User: The target is a nucleoside 2-deoxyribosyltransferase domain-containing protein from Bacteroidota, and the binder is a nanobody. Where do they meet?
Target: MTAEKALSGLNIFNLRRKDWDNSWTQSIDNEQFCEQVNWELDAMEKADIILLFLSGESKSPISMMELGLFADSGKLMVCCEAGFWRKGNIDIVCKRKGIPQFQILSDLTSAVISDLNSRVIR
Starting nanobody: EVQLVESGGGVVQPGGSLRLSCVASRIDFKDNGMAWYRQTPGNQRDWLATILSVGIISYADSVKGRFTVSRDNAKNTVYLQMNSLRPEDTALYYCRDQRHSYWGQGTLVTVSS

Here is the predicted structure of the unmutated complex.
């Protein structure tokens, strides 16, 4: 995520992780892989906000699974670009769960920054 | 277990205003996102607005600029201020916390001349 430190105090979980580029064996028996996956899940559980970006050029099956895991968390904000191969499913789930959606990433980050500014005033 | 009680609905003329309230119990309200929906007979519930636990707010395009969501954590209450009401806003309005799949009874808003 290029939403820089202006998102003060927020943990951003928008993974640009490309699973096909992972050099580890992707198995629960692989200690490094297991530690990385648990670290990511723990980070999302501890985060104040989870920003989830789904590029129109990606399939992102792990991000889709994570959307489902955290759909009820009250912390998700989703940017799903036009052209994402399962945008219909994402849109329906987000609407059903009341998850805020944004068409472009800068709108999502602007919404977060605007909230931070208003909280600091009071 | 969790109870969500909507109120504030009524009959109003086009262009009028109403403020809906939703009181939540048995949840840690300040840590939950809250959302408003509405439903007309024979249709799915439409999402209107969400206020996240950290206070970030998002609106559906159909109500942006006319509806305002707010919350009062001390009263475990989320509000929906509805201005410039139109006949197509006539619906049963529901609130929902993002952690639960249950719906309350809702509060009816009728916009008619």
């Amino acid at each position: 995520m290029t939403a820089e430190k202006a998102l003060s105090g927020l943990n951003i979980f928008n993974l640009r992780r490309k699973d096909w580029d992972n050099s580890w064996t992707q198995s629960i028996d692989n200690e490094q892989f297991c530690e990385q996956v648990n670290w990511e899940l723990d980070a999302m559980e501890k985060a104040d906000i989870i920003l989830l970006f789904l590029s129109g050029e990606s399939k992102s099956p792990i991000s889709m699974m994570e959307l489902g895991l955290f759909a009820d968390s009250g912390k998700l904000m989703v940017c799903c670009e036009a052209g994402f191969w399962r945008k219909g499913n994402i849109d329906i789930v987000c609407k059903r769960k009341g998850i805020p959606q944004f068409q472009i990433l800068s709108d999502l980050t602007s919404a977060v920054i605007s909230d931070l500014n208003s909280r600091v005033i009071r | 277990e969790v109870q969500l009680v909507e109120s504030g609905g009524g009959v109003v003329q086009p262009g009028g205003s109403l403020r809906l309230s939703c009181v939540a119990s048995r949840i840690d309200f300040k840590d939950n996102g809250m959302a408003w929906y509405r439903q007309t007979p024979g249709n799915q519930r439409d999402w209107l607005a969400t206020i996240l636990s950290v206070g970030i707010i998002s609106y559906a395009d159909s109500v942006k600029g006319r509806f305002t969501v707010s919350r009062d954590n001390a009263k475990n209450t989320v509000y929906l201020q509805m201005n410039s009401l139109r006949p197509e806003d006539t619906a049963l309005y529901y609130c929902r916390d993002q952690r639960h799949s249950y719906w309350g009874q809702g509060t009816l808003v009728t916009v008619s001349s």

Advisor: The site combines target Ile49, Met77 and Pro100, which meet the binder's CDR2, with the Lys95 to Gly98 stretch, whose backbone hydrogen-bonds to the framework and CDR3. Numbering is sequential along each chain, not an antibody scheme. All structures and outcomes here are computed predictions, not laboratory measurements.

User: What does p.Ser58Ala + p.Arg99Met do to the nanobody?

Advisor: The mutant is a poorer predicted binder. Originally, CDR2's Ser58 rests against target Pro100 and CDR3's Arg99 grazes target Asp72. The mutant cannot be placed reliably, so the cause is unclear.

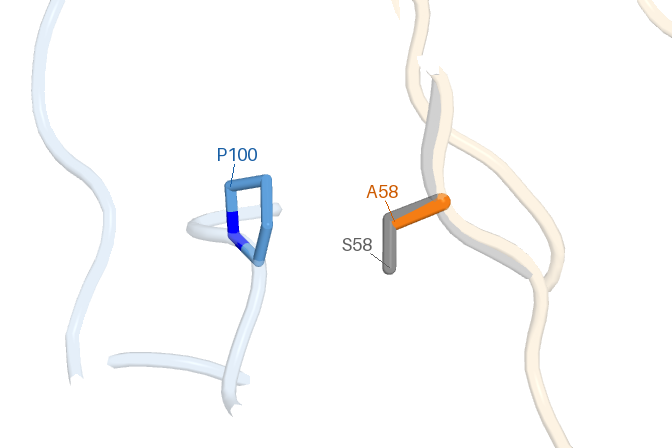
Binder p.Ser58Ala overlaid on the earlier pose near target Pro100, with the old side chain gray, the new orange and target residues blue. Only one of the repeated predictions is pictured each time, with dashes for its possible hydrogen bonds; the text goes by what most predictions agree on, which may be fewer bonds.

User: And p.Ala35Tyr, in CDR1?

Advisor: The predicted effect is strongly negative. Binder Ala35 just reaches target Gly98, and with tyrosine the binding mode becomes uncertain. The ring probably lacks room there.

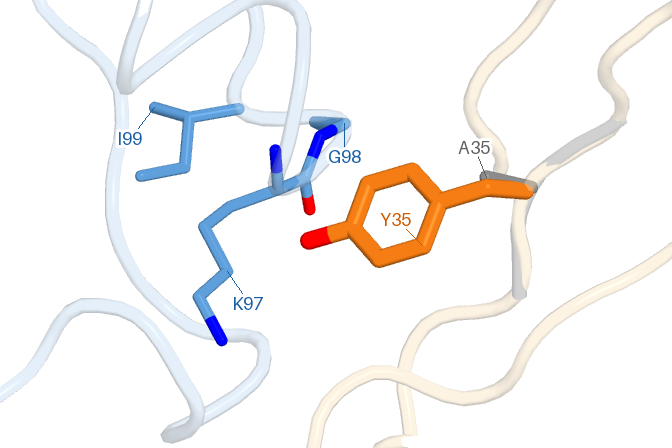
Binder p.Ala35Tyr overlaid on the earlier pose, beside target Lys97, Gly98 and Ile99.

User: What about p.Leu52Phe + p.Val54Ile + p.Ser101Thr?

Advisor: This is a much poorer predicted binder, with no dependable placement. In the starting design, Leu52 lies against target Met77 and Pro100, Val54 meets target Asp48 and Ile49, and Ser101 brushes target Lys97. Extra bulk in CDR2 may crowd the site, though no change is isolated.

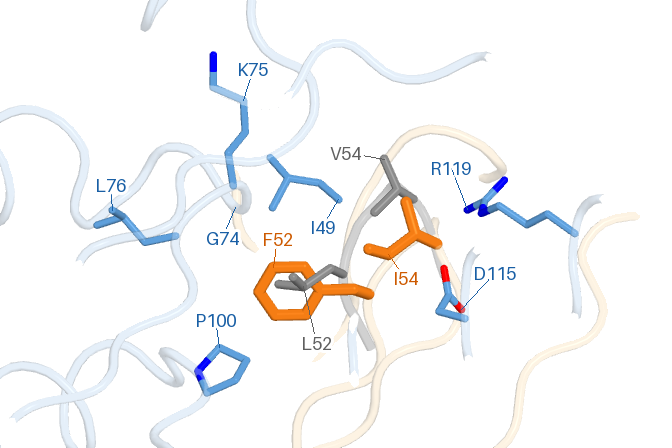
Binder p.Leu52Phe + p.Val54Ile, with target Ile49, Gly74, Pro100 and Arg119.

User: And p.Val54Phe alone?

Advisor: Its predicted effect is strongly negative. Besides its packing, binder Val54 hydrogen-bonds through its backbone to target Arg119. Phenylalanine leaves the pose unresolved, suggesting too little space for a ring.

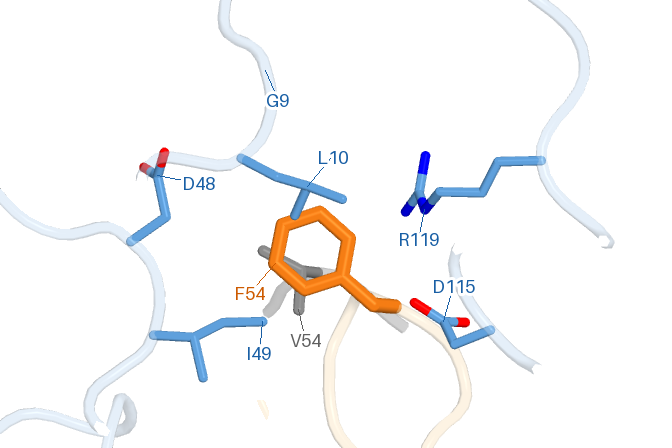
Binder p.Val54Phe among target Leu10, Asp48, Ile49 and Arg119.

User: How does p.Leu52Phe + p.Gln98Asn + p.Arg99Ile fare?

Advisor: It is a far poorer predicted binder, and its placement is uncertain. Binder Gln98 hydrogen-bonds to the backbone of target Lys97 and Gly98, which the shorter asparagine might not reach. Either accompanying change could also be responsible.

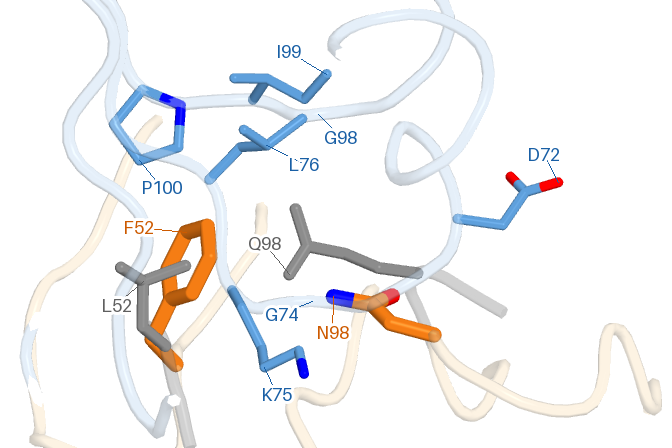
Binder p.Leu52Phe + p.Gln98Asn, with target Gly74, Gly98, Ile99 and Pro100.

User: What happens with p.Arg99Pro?

Advisor: The predicted effect is negative, with no trustworthy pose. Binder Arg99 only skims target Asp72, so lost contact explains little. Proline may instead restrict CDR3's shape.

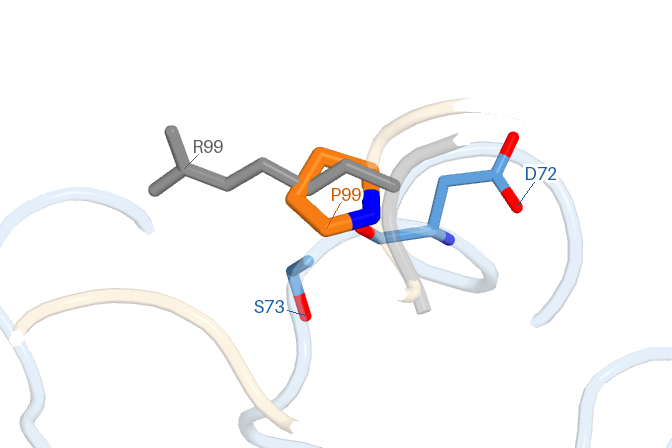
Binder p.Arg99Pro near target Asp72 and Ser73.

User: And p.Val54Ala?

Advisor: This is a much better predicted binder and becomes the current lead. Alanine keeps valine's contacts with target Asp48, Ile49 and Arg119. Meanwhile, binder Leu52 gains contact with target Gly74, and binder Ser53 gains hydrogen bonds to that glycine's backbone. The smaller side chain plausibly lets CDR2 settle closer.

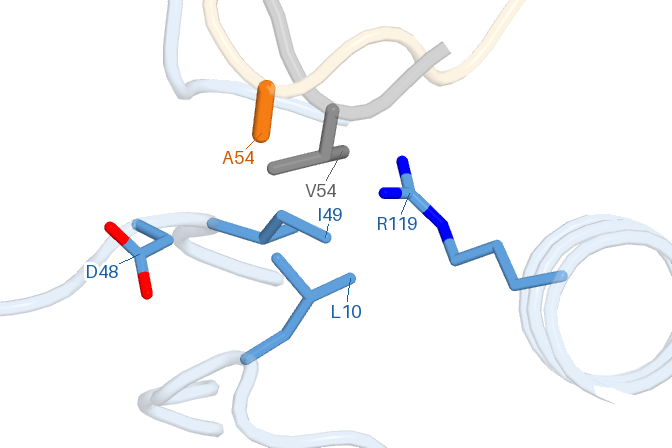
Binder p.Val54Ala among target Leu10, Asp48, Ile49 and Arg119.

User: From that lead, what does p.Asp31Asn + p.Ser53Asn do?

Advisor: The predicted effect is strongly negative. In the lead, CDR1's Asp31 grazes target Ser73 and Ser53 bonds to target Gly74. The mutant has no reliable pose; asparagine may fit badly beside that glycine, but the changes cannot be separated.

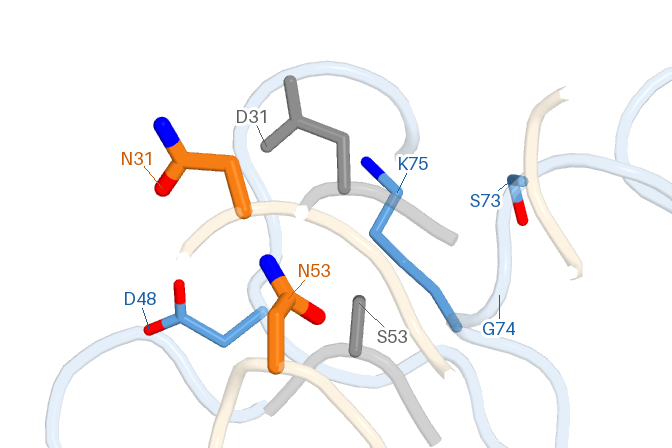
Binder p.Asp31Asn + p.Ser53Asn near target Ser73, Gly74 and Lys75.

User: What about p.Ser53Val + p.Ile57Arg + p.Ser101Tyr?

Advisor: The predicted effect is positive, and all three carry forward. Binder Val53 keeps the backbone-to-backbone bond with target Gly74, trading serine's side-chain bond for packing. Binder positions 57 and 101 previously lack steady contacts. Now Arg57 forms a salt bridge with target Asp115 and a hydrogen bond to target Ser118, while Tyr101 lies against target Arg96 and Lys97, hydrogen-bonding to the latter. Binder Ile56 also gains target Leu116, though binder Leu52 leaves Pro100. Any of the changes could contribute.

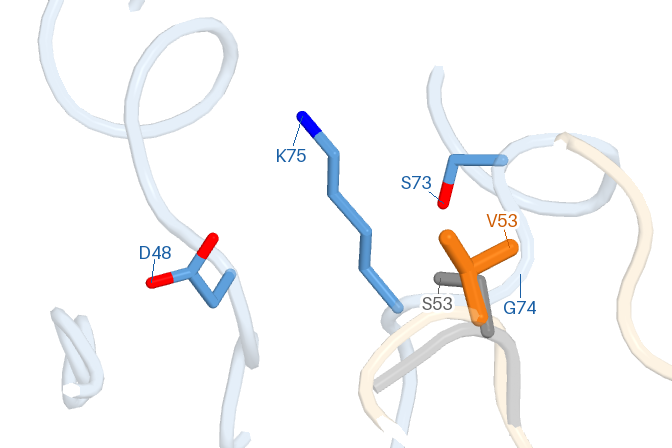
Binder p.Ser53Val beside target Asp48, Ser73, Gly74 and Lys75.

User: And p.Ser58Ala + p.Arg99Gln?

Advisor: The mutant is a better predicted binder and becomes the current lead. Local contacts are unchanged: binder Ala58 meets target Pro100, and binder Gln99, like arginine in the preceding lead, touches target Asp72 and bonds to its backbone. Elsewhere, binder Trp47 gains Pro100 and binder Ile56 gains target Leu10, while binder Tyr37 loses its bond to target Arg96. The extra nonpolar packing may explain the gain.

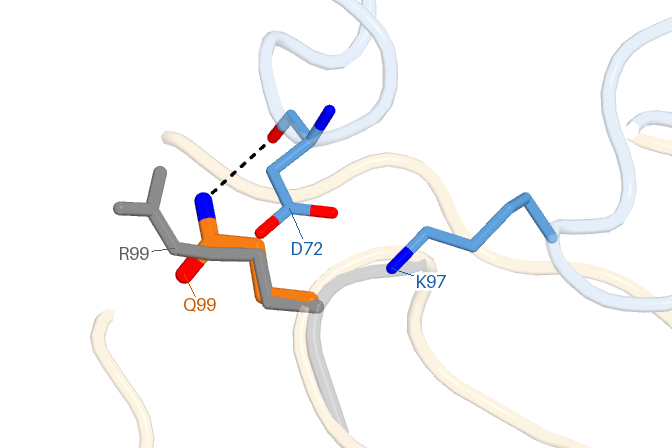
Binder p.Arg99Gln near target Asp72 and Lys97.

User: What does p.Tyr101Asp do?

Advisor: The predicted effect is about neutral, so the lead keeps tyrosine. A salt bridge replaces the ring's packing against target Arg96. Binder Tyr37 regains its bond, but the binder's own Arg96 now lies near the target's Arg96, and repulsion may offset the gains.

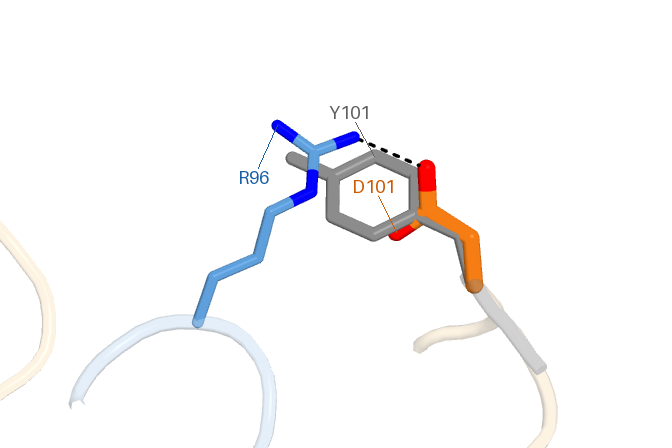
Binder p.Tyr101Asp beside target Arg96.

User: How about p.Ala58Met + p.Tyr101Trp?

Advisor: It is a much poorer predicted binder. Binder Met58 extends beyond target Pro100 to Met77, Phe102, Ala111 and Val112, while binder Trp101 keeps tyrosine's contact with target Arg96. The Arg96 residues of both chains again approach each other. Added contacts need not mean a better fit, and they do not explain this result.

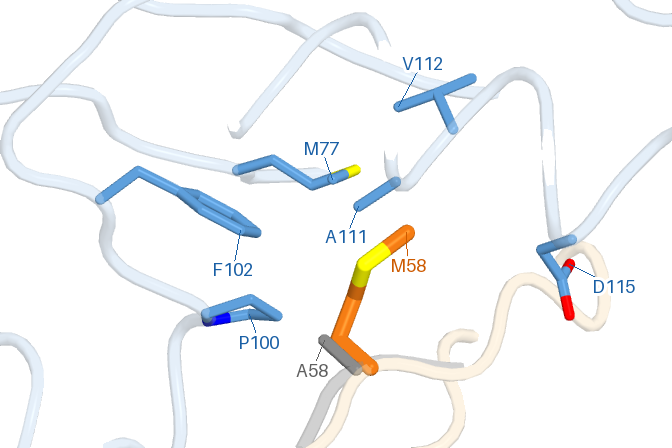
Binder p.Ala58Met among target Met77, Pro100, Phe102, Ala111 and Val112.

User: And p.Arg57Val + p.Gln99Asn?

Advisor: The predicted effect is strongly negative. Binder Val57 only brushes target Asp115, losing the salt bridge and the bond to target Ser118. Binder Asn99 still touches target Asp72 but misses its backbone. Binder Ile56 also loses target Leu10 and Leu116, and binder Gln98 loses a bond to target Lys97. Both positions may need long polar side chains.

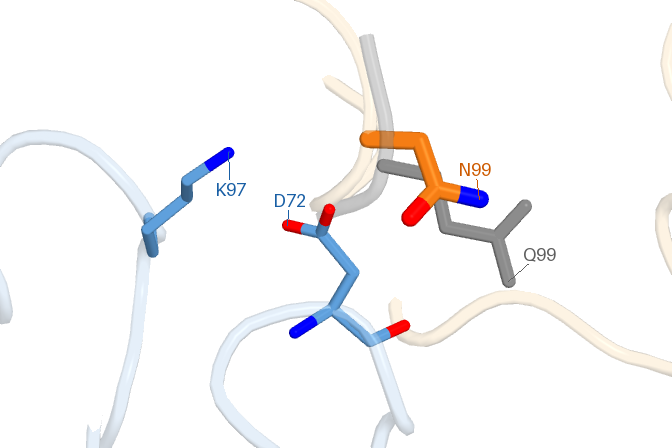
Binder p.Gln99Asn near target Asp72 and Lys97.

User: What comes of p.Thr50Ile + p.Arg57Tyr + p.Gln98Phe?

Advisor: A far poorer predicted binder results, with no settled pose. In the lead, CDR2's Thr50 and CDR3's Gln98 hydrogen-bond to target Gly98's backbone, which isoleucine and phenylalanine side chains cannot do. Tyrosine also removes binder Arg57's charge, so the loss has several possible causes.

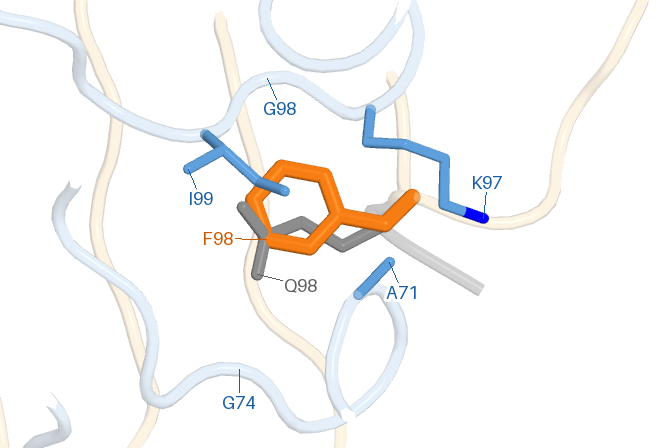
Binder p.Gln98Phe overlaid on the earlier pose, near target Ala71, Lys97, Gly98 and Ile99.

User: And p.Leu52Met + p.Ala54Val + p.Arg57Pro?

Advisor: The predicted effect is negative. Binder Met52 keeps target Met77 but exchanges Ile49 and Gly74 for Lys75 and Pro100. Binder Val54 adds target Leu10 and Asp48, while Pro57 makes no lasting contact. Binder Asp46 gains a salt bridge to target Lys95, but binder Trp47 and Ile56 lose packing. Restoring valine's bulk and removing arginine's charge are both plausible causes.

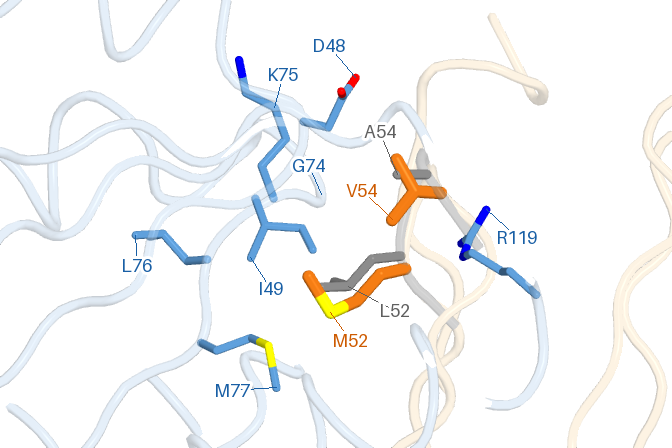
Binder p.Leu52Met + p.Ala54Val, with target Asp48, Ile49, Lys75, Met77 and Arg119.

User: What about p.Thr50Ile + p.Tyr101Gly?

Advisor: This is a much poorer predicted binder whose placement is unreliable. Isoleucine lacks the hydroxyl that binder Thr50 offers target Gly98, and glycine removes the ring resting on target Arg96. Either loss could matter.

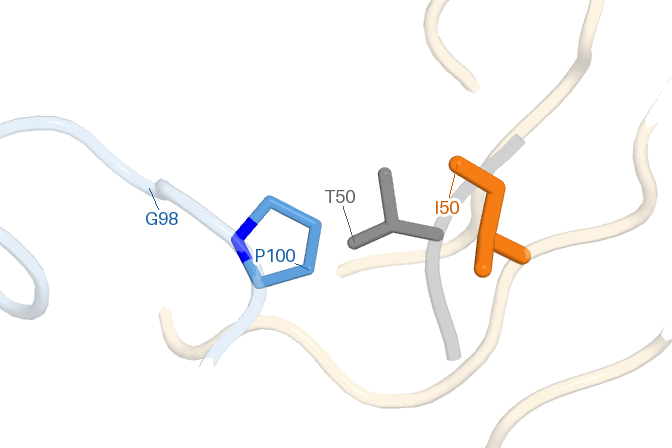
Binder p.Thr50Ile beside target Gly98 and Pro100.

User: And p.Gly55Asp + p.Ile56Leu + p.Ala58Leu?

Advisor: The predicted effect is strongly negative, leaving the pose uncertain. In the lead, Gly55's backbone bonds to target Arg119, Ile56 nestles among target Leu10, Ile49, Met77 and Leu116, and Ala58 touches target Pro100. Larger or differently branched side chains may disrupt this close fit.

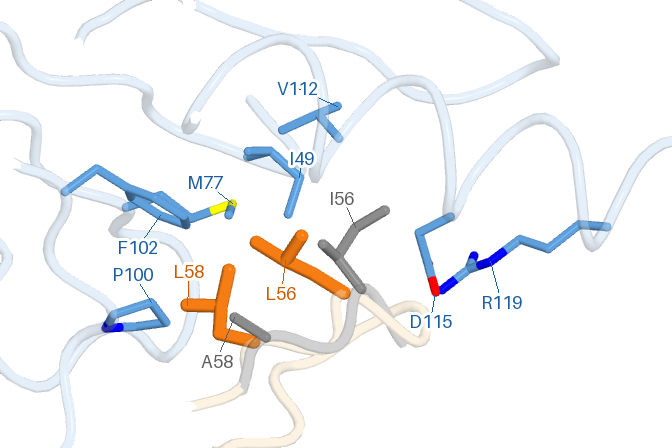
Binder p.Ile56Leu + p.Ala58Leu overlaid on the earlier pose, near target Ile49, Met77, Pro100 and Phe102.

User: Which design is best overall?

Advisor: The one carrying p.Ser53Val + p.Val54Ala + p.Ile57Arg + p.Ser58Ala + p.Arg99Gln + p.Ser101Tyr. It is a far better predicted binder than the start, with a confidently modelled interface.
Final nanobody: EVQLVESGGGVVQPGGSLRLSCVASRIDFKDNGMAWYRQTPGNQRDWLATILVAGIRAYADSVKGRFTVSRDNAKNTVYLQMNSLRPEDTALYYCRDQQHYYWGQGTLVTVSS

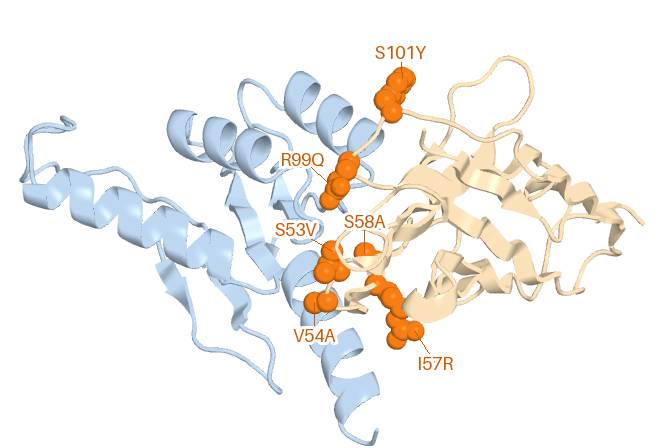
The final complex, with the target pale blue, the binder pale orange and side chains that differ from the start as orange spheres.

User: What does this target want from a binder?

Advisor: The predictions favor a compact CDR2 against the target's nonpolar patch: binder Leu52 and Ile56 over Ile49 and Met77, small residues at binder positions 54, 55 and 58, and backbone bonds to target Gly74 and Arg119. Alanine at 54 is the clearest single gain.

Around that patch, they favor polar partners: binder Arg57 for target Asp115 and Ser118, binder Gln99 for target Asp72, and binder Tyr37, Thr50 and Gln98 for the backbone from target Lys95 to Gly98. Binder position 101 accepts tyrosine or aspartate beside target Arg96.

They disfavor rings at binder positions 35 and 54 and proline at 99. Bulk at 52 or 58, and removing the polar groups at 50, 57 or 98, also look unfavorable, though that evidence comes only from combined changes.